Designing a minibinder for a bacterial nucleotidyl transferase domain

The binder covers a mixed surface of its target, a bacterial polymerase nucleotidyl transferase domain-containing protein: a strand flanked by helices and loops, bearing both hydrophobic and charged side chains.

Target: MSKPSLTRDEAIRRLQTVEPEIRRLGVRRLALFGSVLRNEARPDSDVDVLVEFAPAEKTFDRFMALADLLEDTLEHRVEVVTTEALSPFIGPHILAEATDVLRAA

Starting binder, 72 residues: SPELVYVFRTEDGELVVSDDDDLEVFGLEPDEWQIFRSERSLRRLARLERDPEARAAFLEAADRLAARRAAQ

Predicted complex (target, then binder):
């Protein structure tokens, strides 16, 4: 039985239910971009998230724990791109497109 | 554990792609590494990226993920 496509509003709703867990991993801001944000996701689409860790909080263990948490919560594969890595790897289109789900506290 | 590809920056500023499962980001600053897990996301990022070196790194990372998935 295949999973249904994930809508933008459902993604936001699910992510908000686990906000305390996300923040506990050192995440200060989380935003959606890509096909889920545009409501163009297919059942096999990955969910693209842009993540800002609080200063000095990004570690391999926290990155992987976050990715696992998000995949469990959304029941879809998740691609995590962190804000501090954007300039070496990512063009400015992500910053212009992204919509916050969890704003900086 | 899901398949991973690392993109990180050397001391000389060169972008390197690695799919080594044993890689830990030893001594790297947060802005010197990024982990990717999605071929489709990487190909989308490559399409948007204007820097030829970064675009090539995203495409190589995508190809490595695709190859690992095909080998399973």
């Amino acid at each position: 039985m295949s999973k249904p496509s994930l809508t933008r509003d459902e993604a936001i709703r699910r992510l908000q239910t686990v906000e305390p867990e996300i923040r506990r991993l050192g995440v200060r801001r989380l935003a959606l971009f890509g096909s889920v944000l545009r409501n163009e996701a297919r059942p096999d689409s990955d969910v693209d998230v842009l993540v800002e860790f609080a200063p000095a909080e990004k570690t391999f263990d926290r990155f992987m724990a976050l990715a696992d948490l998000l995949e469990d919560t959304l029941e879809h594969r998740v691609e995590v791109v962190t804000t501090e890595a954007l300039s070496p790897f990512i063009g400015p289109h992500i910053l212009a497109e992204a919509t916050d789900v969890l704003r900086a506290a | 554990s899901p398949e991973l590809v690392y993109v990180f920056r050397t001391e000389d500023g060169e972008l390197v792609v690695s799919d080594d499962d044993d890689l830990e980001v030893f001594g790297l600053e947060p802005d010197e590494w990024q982990i990717f897990r999605s071929e489709r996301s990487l190909r989308r990022l490559a399409r948007l990226e204007r820097d030829p070196e970064a675009r090539a790194a995203f495409l190589e990372a995508a190809d490595r993920l695709a190859a690992r998935r095909a080998a399973q």

All structures and outcomes here are predictions, with no measured affinities behind them. Each trial mutates the reference, the best design so far, and is compared with it.

1. What does R69E do to a second-helix arginine lying near the target's like-charged R77? Result: The prediction is essentially unchanged, and the reference stays. E69 forms a salt bridge with R77, but this charge pairing seems to matter little.

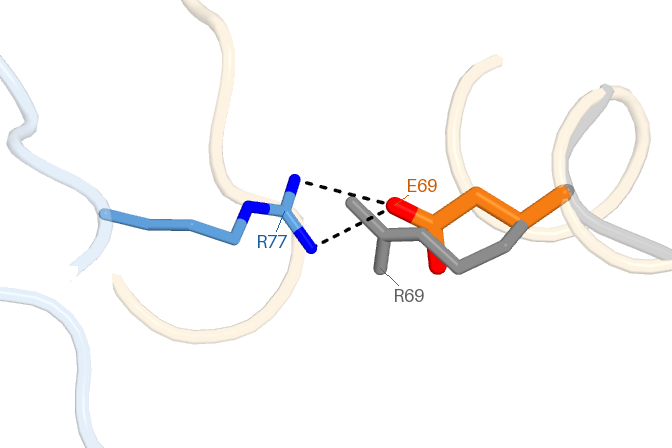
R69E beside target R77, with the old side chain gray, the new one orange and target residues blue. Each close-up shows one of several predicted models, with close polar atoms joined by dashes; only those that persist from model to model count as bonds in the text.

2. Does R9Q matter, given that this first-strand arginine only grazes target P88? Result: The variant comes out level and is not kept. Q9 has no lasting contact, and there was probably little to lose.

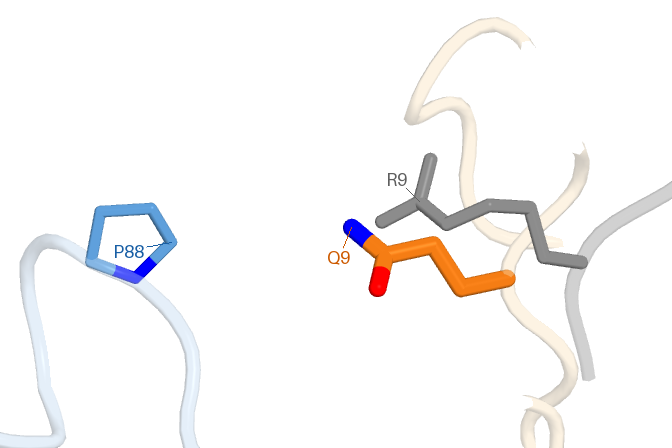
R9Q near target P88.

3. What about L15T, F36V, S38L and E49D together? Binder L15 rests on target F89 and F36 on E79, while S38 hydrogen-bonds to target D46 and E79, and E49 to the G91 backbone. Result: This design falls far behind in the prediction. It finds no reliable binding position, so the loss cannot be traced to one mutation.

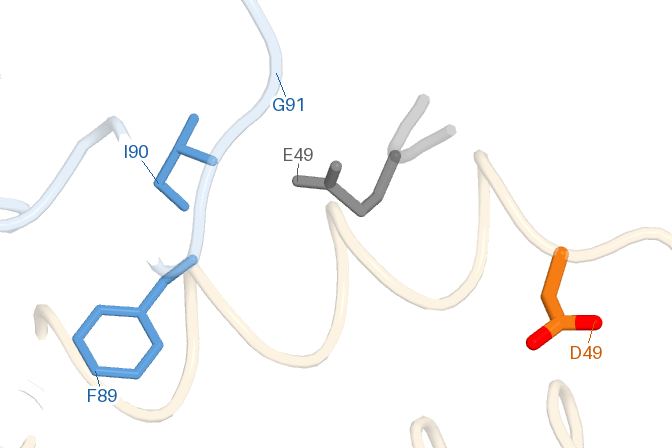
E49D with target F89, I90 and G91, the variant overlaid on the earlier pose.

4. How does L4R fare, replacing a loop leucine that lies against target M64? Result: It comes out far ahead in the prediction and becomes the reference. R4 still touches M64; binder W33 gains target F60 and L48 gains I90, while two hydrogen bonds disappear. Arginine may suit the acidic residues near M64, but the contacts do not clearly explain the gain.

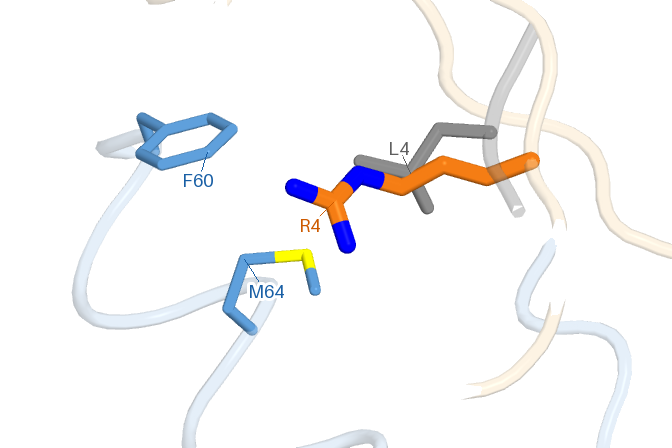
L4R with target F60 and M64.

5. What follows from D31L, W33F, Q34M and L45F? In the binder's third strand, D31 touches target E84, W33 lies against K58, T59, F60 and F63, and Q34 hydrogen-bonds to V80 and T82. L45, in the first helix, touches target I90. Result: The prediction puts this variant far ahead, and all four mutations carry forward. L31 just brushes target K58, F33 adds backbone bonding to T82, and M34 rests on V81 and A85. F45 nestles among target F33, V81, L86, I90 and I94, and binder R4 now forms salt bridges with D68 and E71. Fuller hydrophobic packing and strand pairing probably help, though no single mutation can be credited.

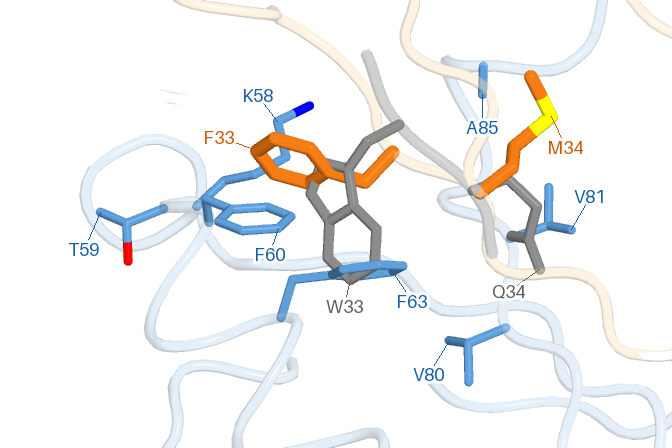
W33F and Q34M with target K58, F60, F63, V81 and A85, the old binder overlaid on the new pose.

6. What happens with F8V, where the first-strand phenylalanine meets target F60? Result: The variant comes out behind in the prediction. V8 makes no stable contact, and binder R9 and E32 lose polar links to the target. Valine is probably too short to replace the ring.

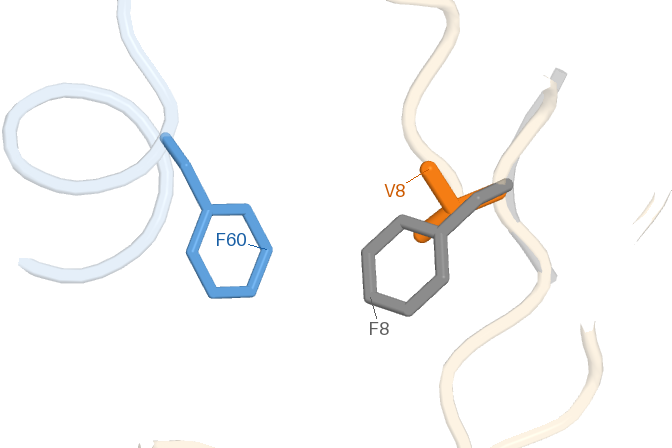
F8V beside target F60.

7. How do V25P, F33W, R50K and R69T combine? Binder V25 touches target F60, F33 lies along K58 to F63 and bonds to T82, R50 rests on F89, and R69 is near R77. Result: The prediction hardly moves, so the reference stands. P25 and T69 lose touch with the target, K50 keeps F89, and W33 retains most packing and the T82 backbone bonds. Either aromatic appears acceptable at 33.

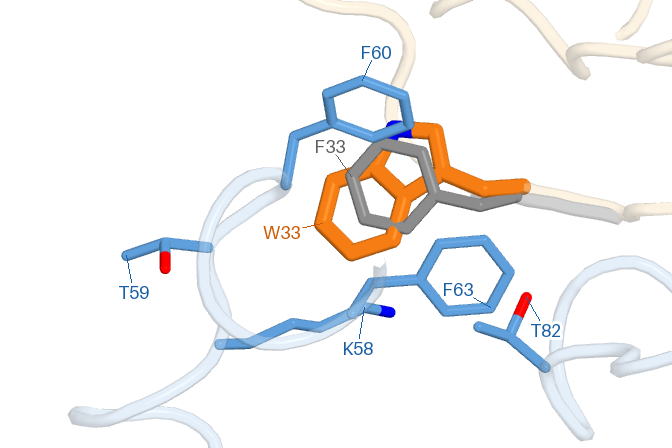
F33W with target K58, T59, F60, F63 and T82.

8. What comes of P2D, M34W, R37E and R50K? Binder P2 has no regular partner, M34 touches target V81 and A85, loop residue R37 forms a salt bridge with E71, and R50 meets F89. Result: The combination lands far behind in the prediction. D2 stays free, W34 adds target I90, and K50 holds F89. E37 now faces the target's acidic D46 and E71, making repulsion a likely, though not isolated, cause.

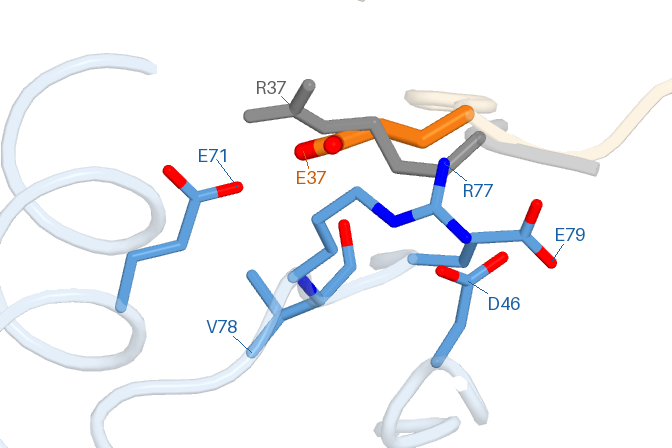
R37E with target D46, E71, R77 and E79.

9. Where do L31I, F33L, M34K and F36I lead? Binder L31 grazes target K58, F33 lies along K58 to F63 and against T82, M34 touches V81 and A85, and F36 covers E79. Result: They come out far behind in the prediction. I31 stays marginal, L33 loses packing on target T59 and T82, and I36 scarcely reaches E79. K34 bonds to the A85 backbone but brings charge beside V81. Poorer nonpolar coverage along the strand may be responsible.

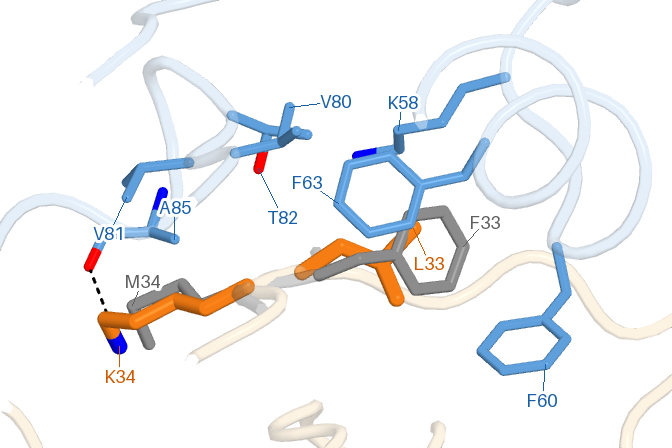
F33L and M34K with target F60, F63, V81, T82 and A85.

10. What is the effect of R4S, L23K, R44N and F58P? Binder R4 pairs with target D68 and E71, L23 touches F60, R44 pairs with E97 near the target's R38, and F58 meets I90. Result: In the prediction, this design trails far behind. K23 gains a salt bridge with target D61, but S4, N44 and P58 all lose contact. The missing salt bridges could contribute, as could a proline in the second helix.

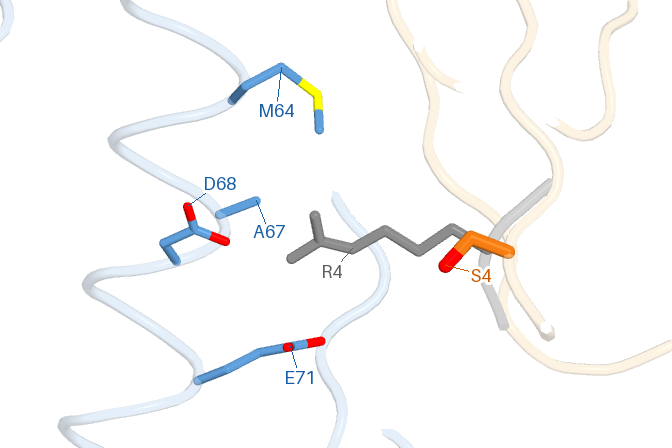
R4S with target M64, A67, D68 and E71.

11. Does R69Y change anything where the arginine neighbours target R77? Result: It ties in the prediction and is set aside. Y69 hydrogen-bonds to R77, yet this position again seems indifferent to its side chain.

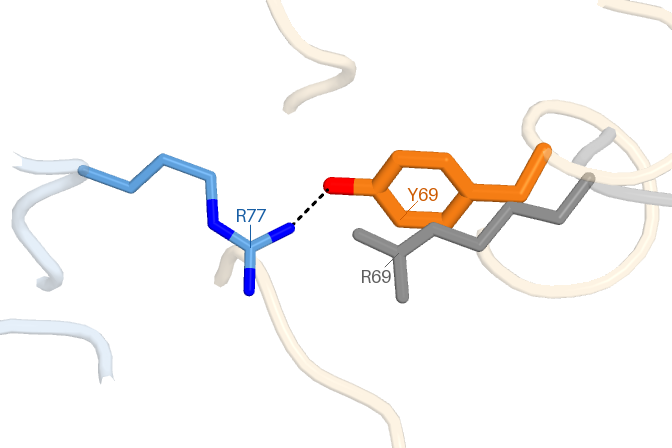
R69Y beside target R77.

12. What does E49L do to a loop glutamate that hydrogen-bonds to target S87 and touches I90? Result: Leucine comes out behind in the prediction. It keeps I90 but cannot make the side-chain hydrogen bond, and binder R44 and L48 lose target E97 and H93. The polar link may help seat the preceding helix.

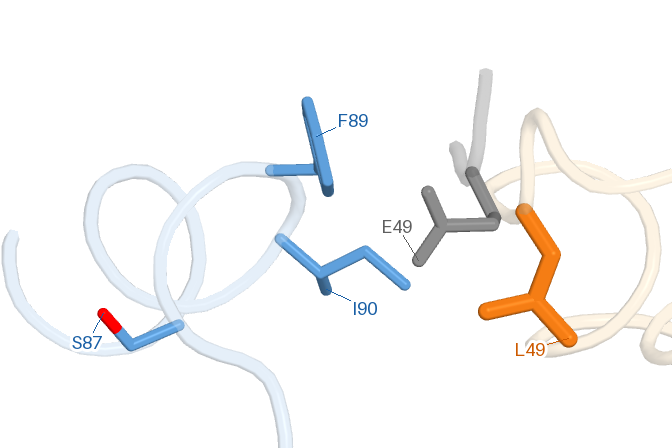
E49L with target S87, F89 and I90.

13. How do F33V, I35D, R37P and Q72R fare? Binder F33 and I35 cover target F63 and pair with the backbone at T82 and V80, R37 binds E71 and E79, and Q72 is free. Result: The prediction leaves this variant far behind, with no dependable placement on the target. A lost ring, a charge on a hydrophobic patch and proline's missing backbone NH could each disrupt the pairing.

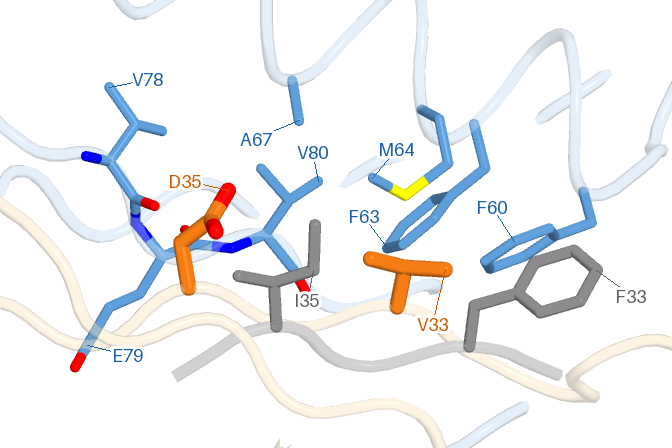
F33V and I35D with target F60, F63, M64 and V80, the variant overlaid on the earlier pose.

14. What about L23M, R37N, S38Q and L48W? Binder L23 touches target F60, R37 pairs with E71, S38 bonds to D46 and E79, and L48 rests on I90 and H93. Result: The set comes out behind in the prediction. M23 and W48 keep their partners, and N37 and Q38 both hydrogen-bond to target D46. Losing the salt bridge at 37 is one possible cause.

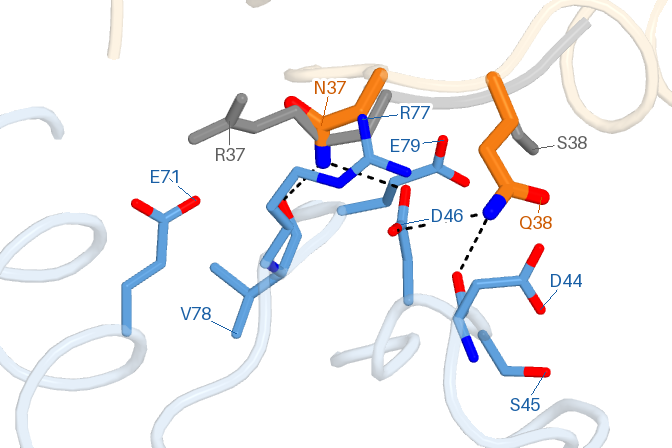
R37N and S38Q with target D44, D46, E71, R77 and E79.

15. How does F36K behave, given that the third-strand ring lies on target E79? Result: The mutant ends up behind in the prediction. K36 forms a salt bridge with E79, but binder R9 and E32 lose polar contacts. The ring may support the strand better than a flexible lysine.

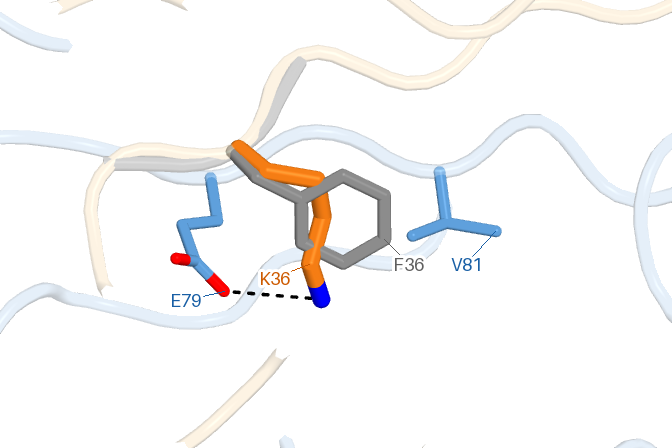
F36K with target E79 and V81.

16. Does L48M matter where the first helix meets target I90 and H93? Result: The two designs finish level in the prediction, and the reference stays. M48 keeps both partners, suggesting that either nonpolar side chain serves.

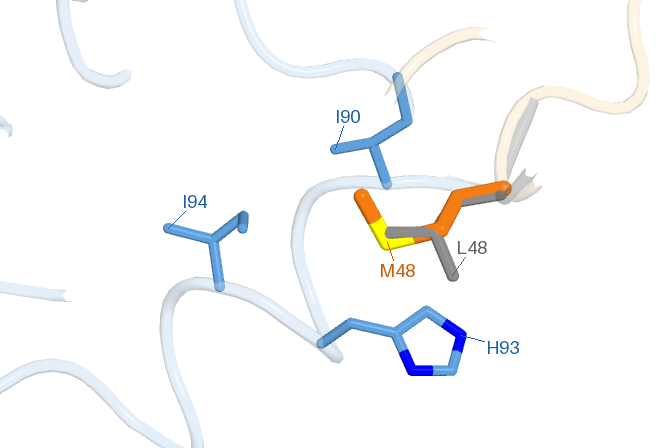
L48M with target I90, H93 and I94.

The best design is that of trial 5, carrying L4R, D31L, W33F, Q34M and L45F. It comes out far ahead of the start in the prediction, with a confidently modelled interface.

Final binder: SPERVYVFRTEDGELVVSDDDDLEVFGLEPLEFMIFRSERSLRRFARLERDPEARAAFLEAADRLAARRAAQ

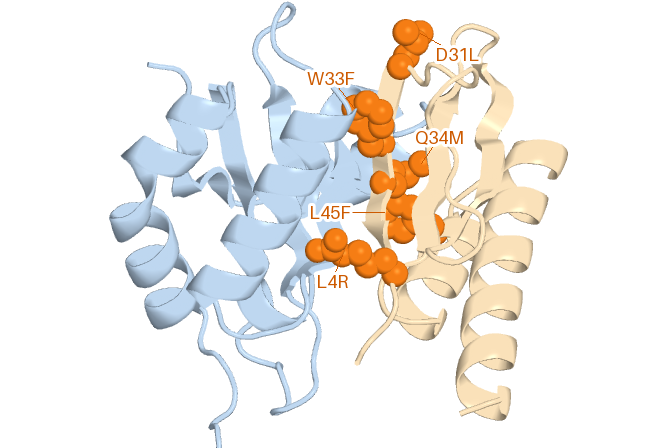
The final complex, with the target pale blue, the binder pale orange and side chains that differ from the start as orange spheres.

What does this target want? The predictions favor a binder strand whose positions 33 and 35 pair with the target backbone at T82 and V80, with hydrophobic packing alongside. That means an aromatic at 33 and phenylalanine at 8 against target F60, methionine at 34 on V81, and isoleucine at 35 on F63 and M64. Phenylalanine at 36 covers target E79, another at 45 fills the patch around L86, I90 and I94, and leucine or methionine suits 48.

Around this core, they favor arginines at 4 and 37 facing the target's D68 and E71 region, serine at 38 by D46, and glutamate at 49 for S87. Position 69 is permissive. They disfavor valine at 8, lysine at 36 and leucine at 49. On the weaker evidence of combined mutations, they also disfavor smaller residues at 33, charge at 34 or 35, an acid at 37, and proline at 37 or 58.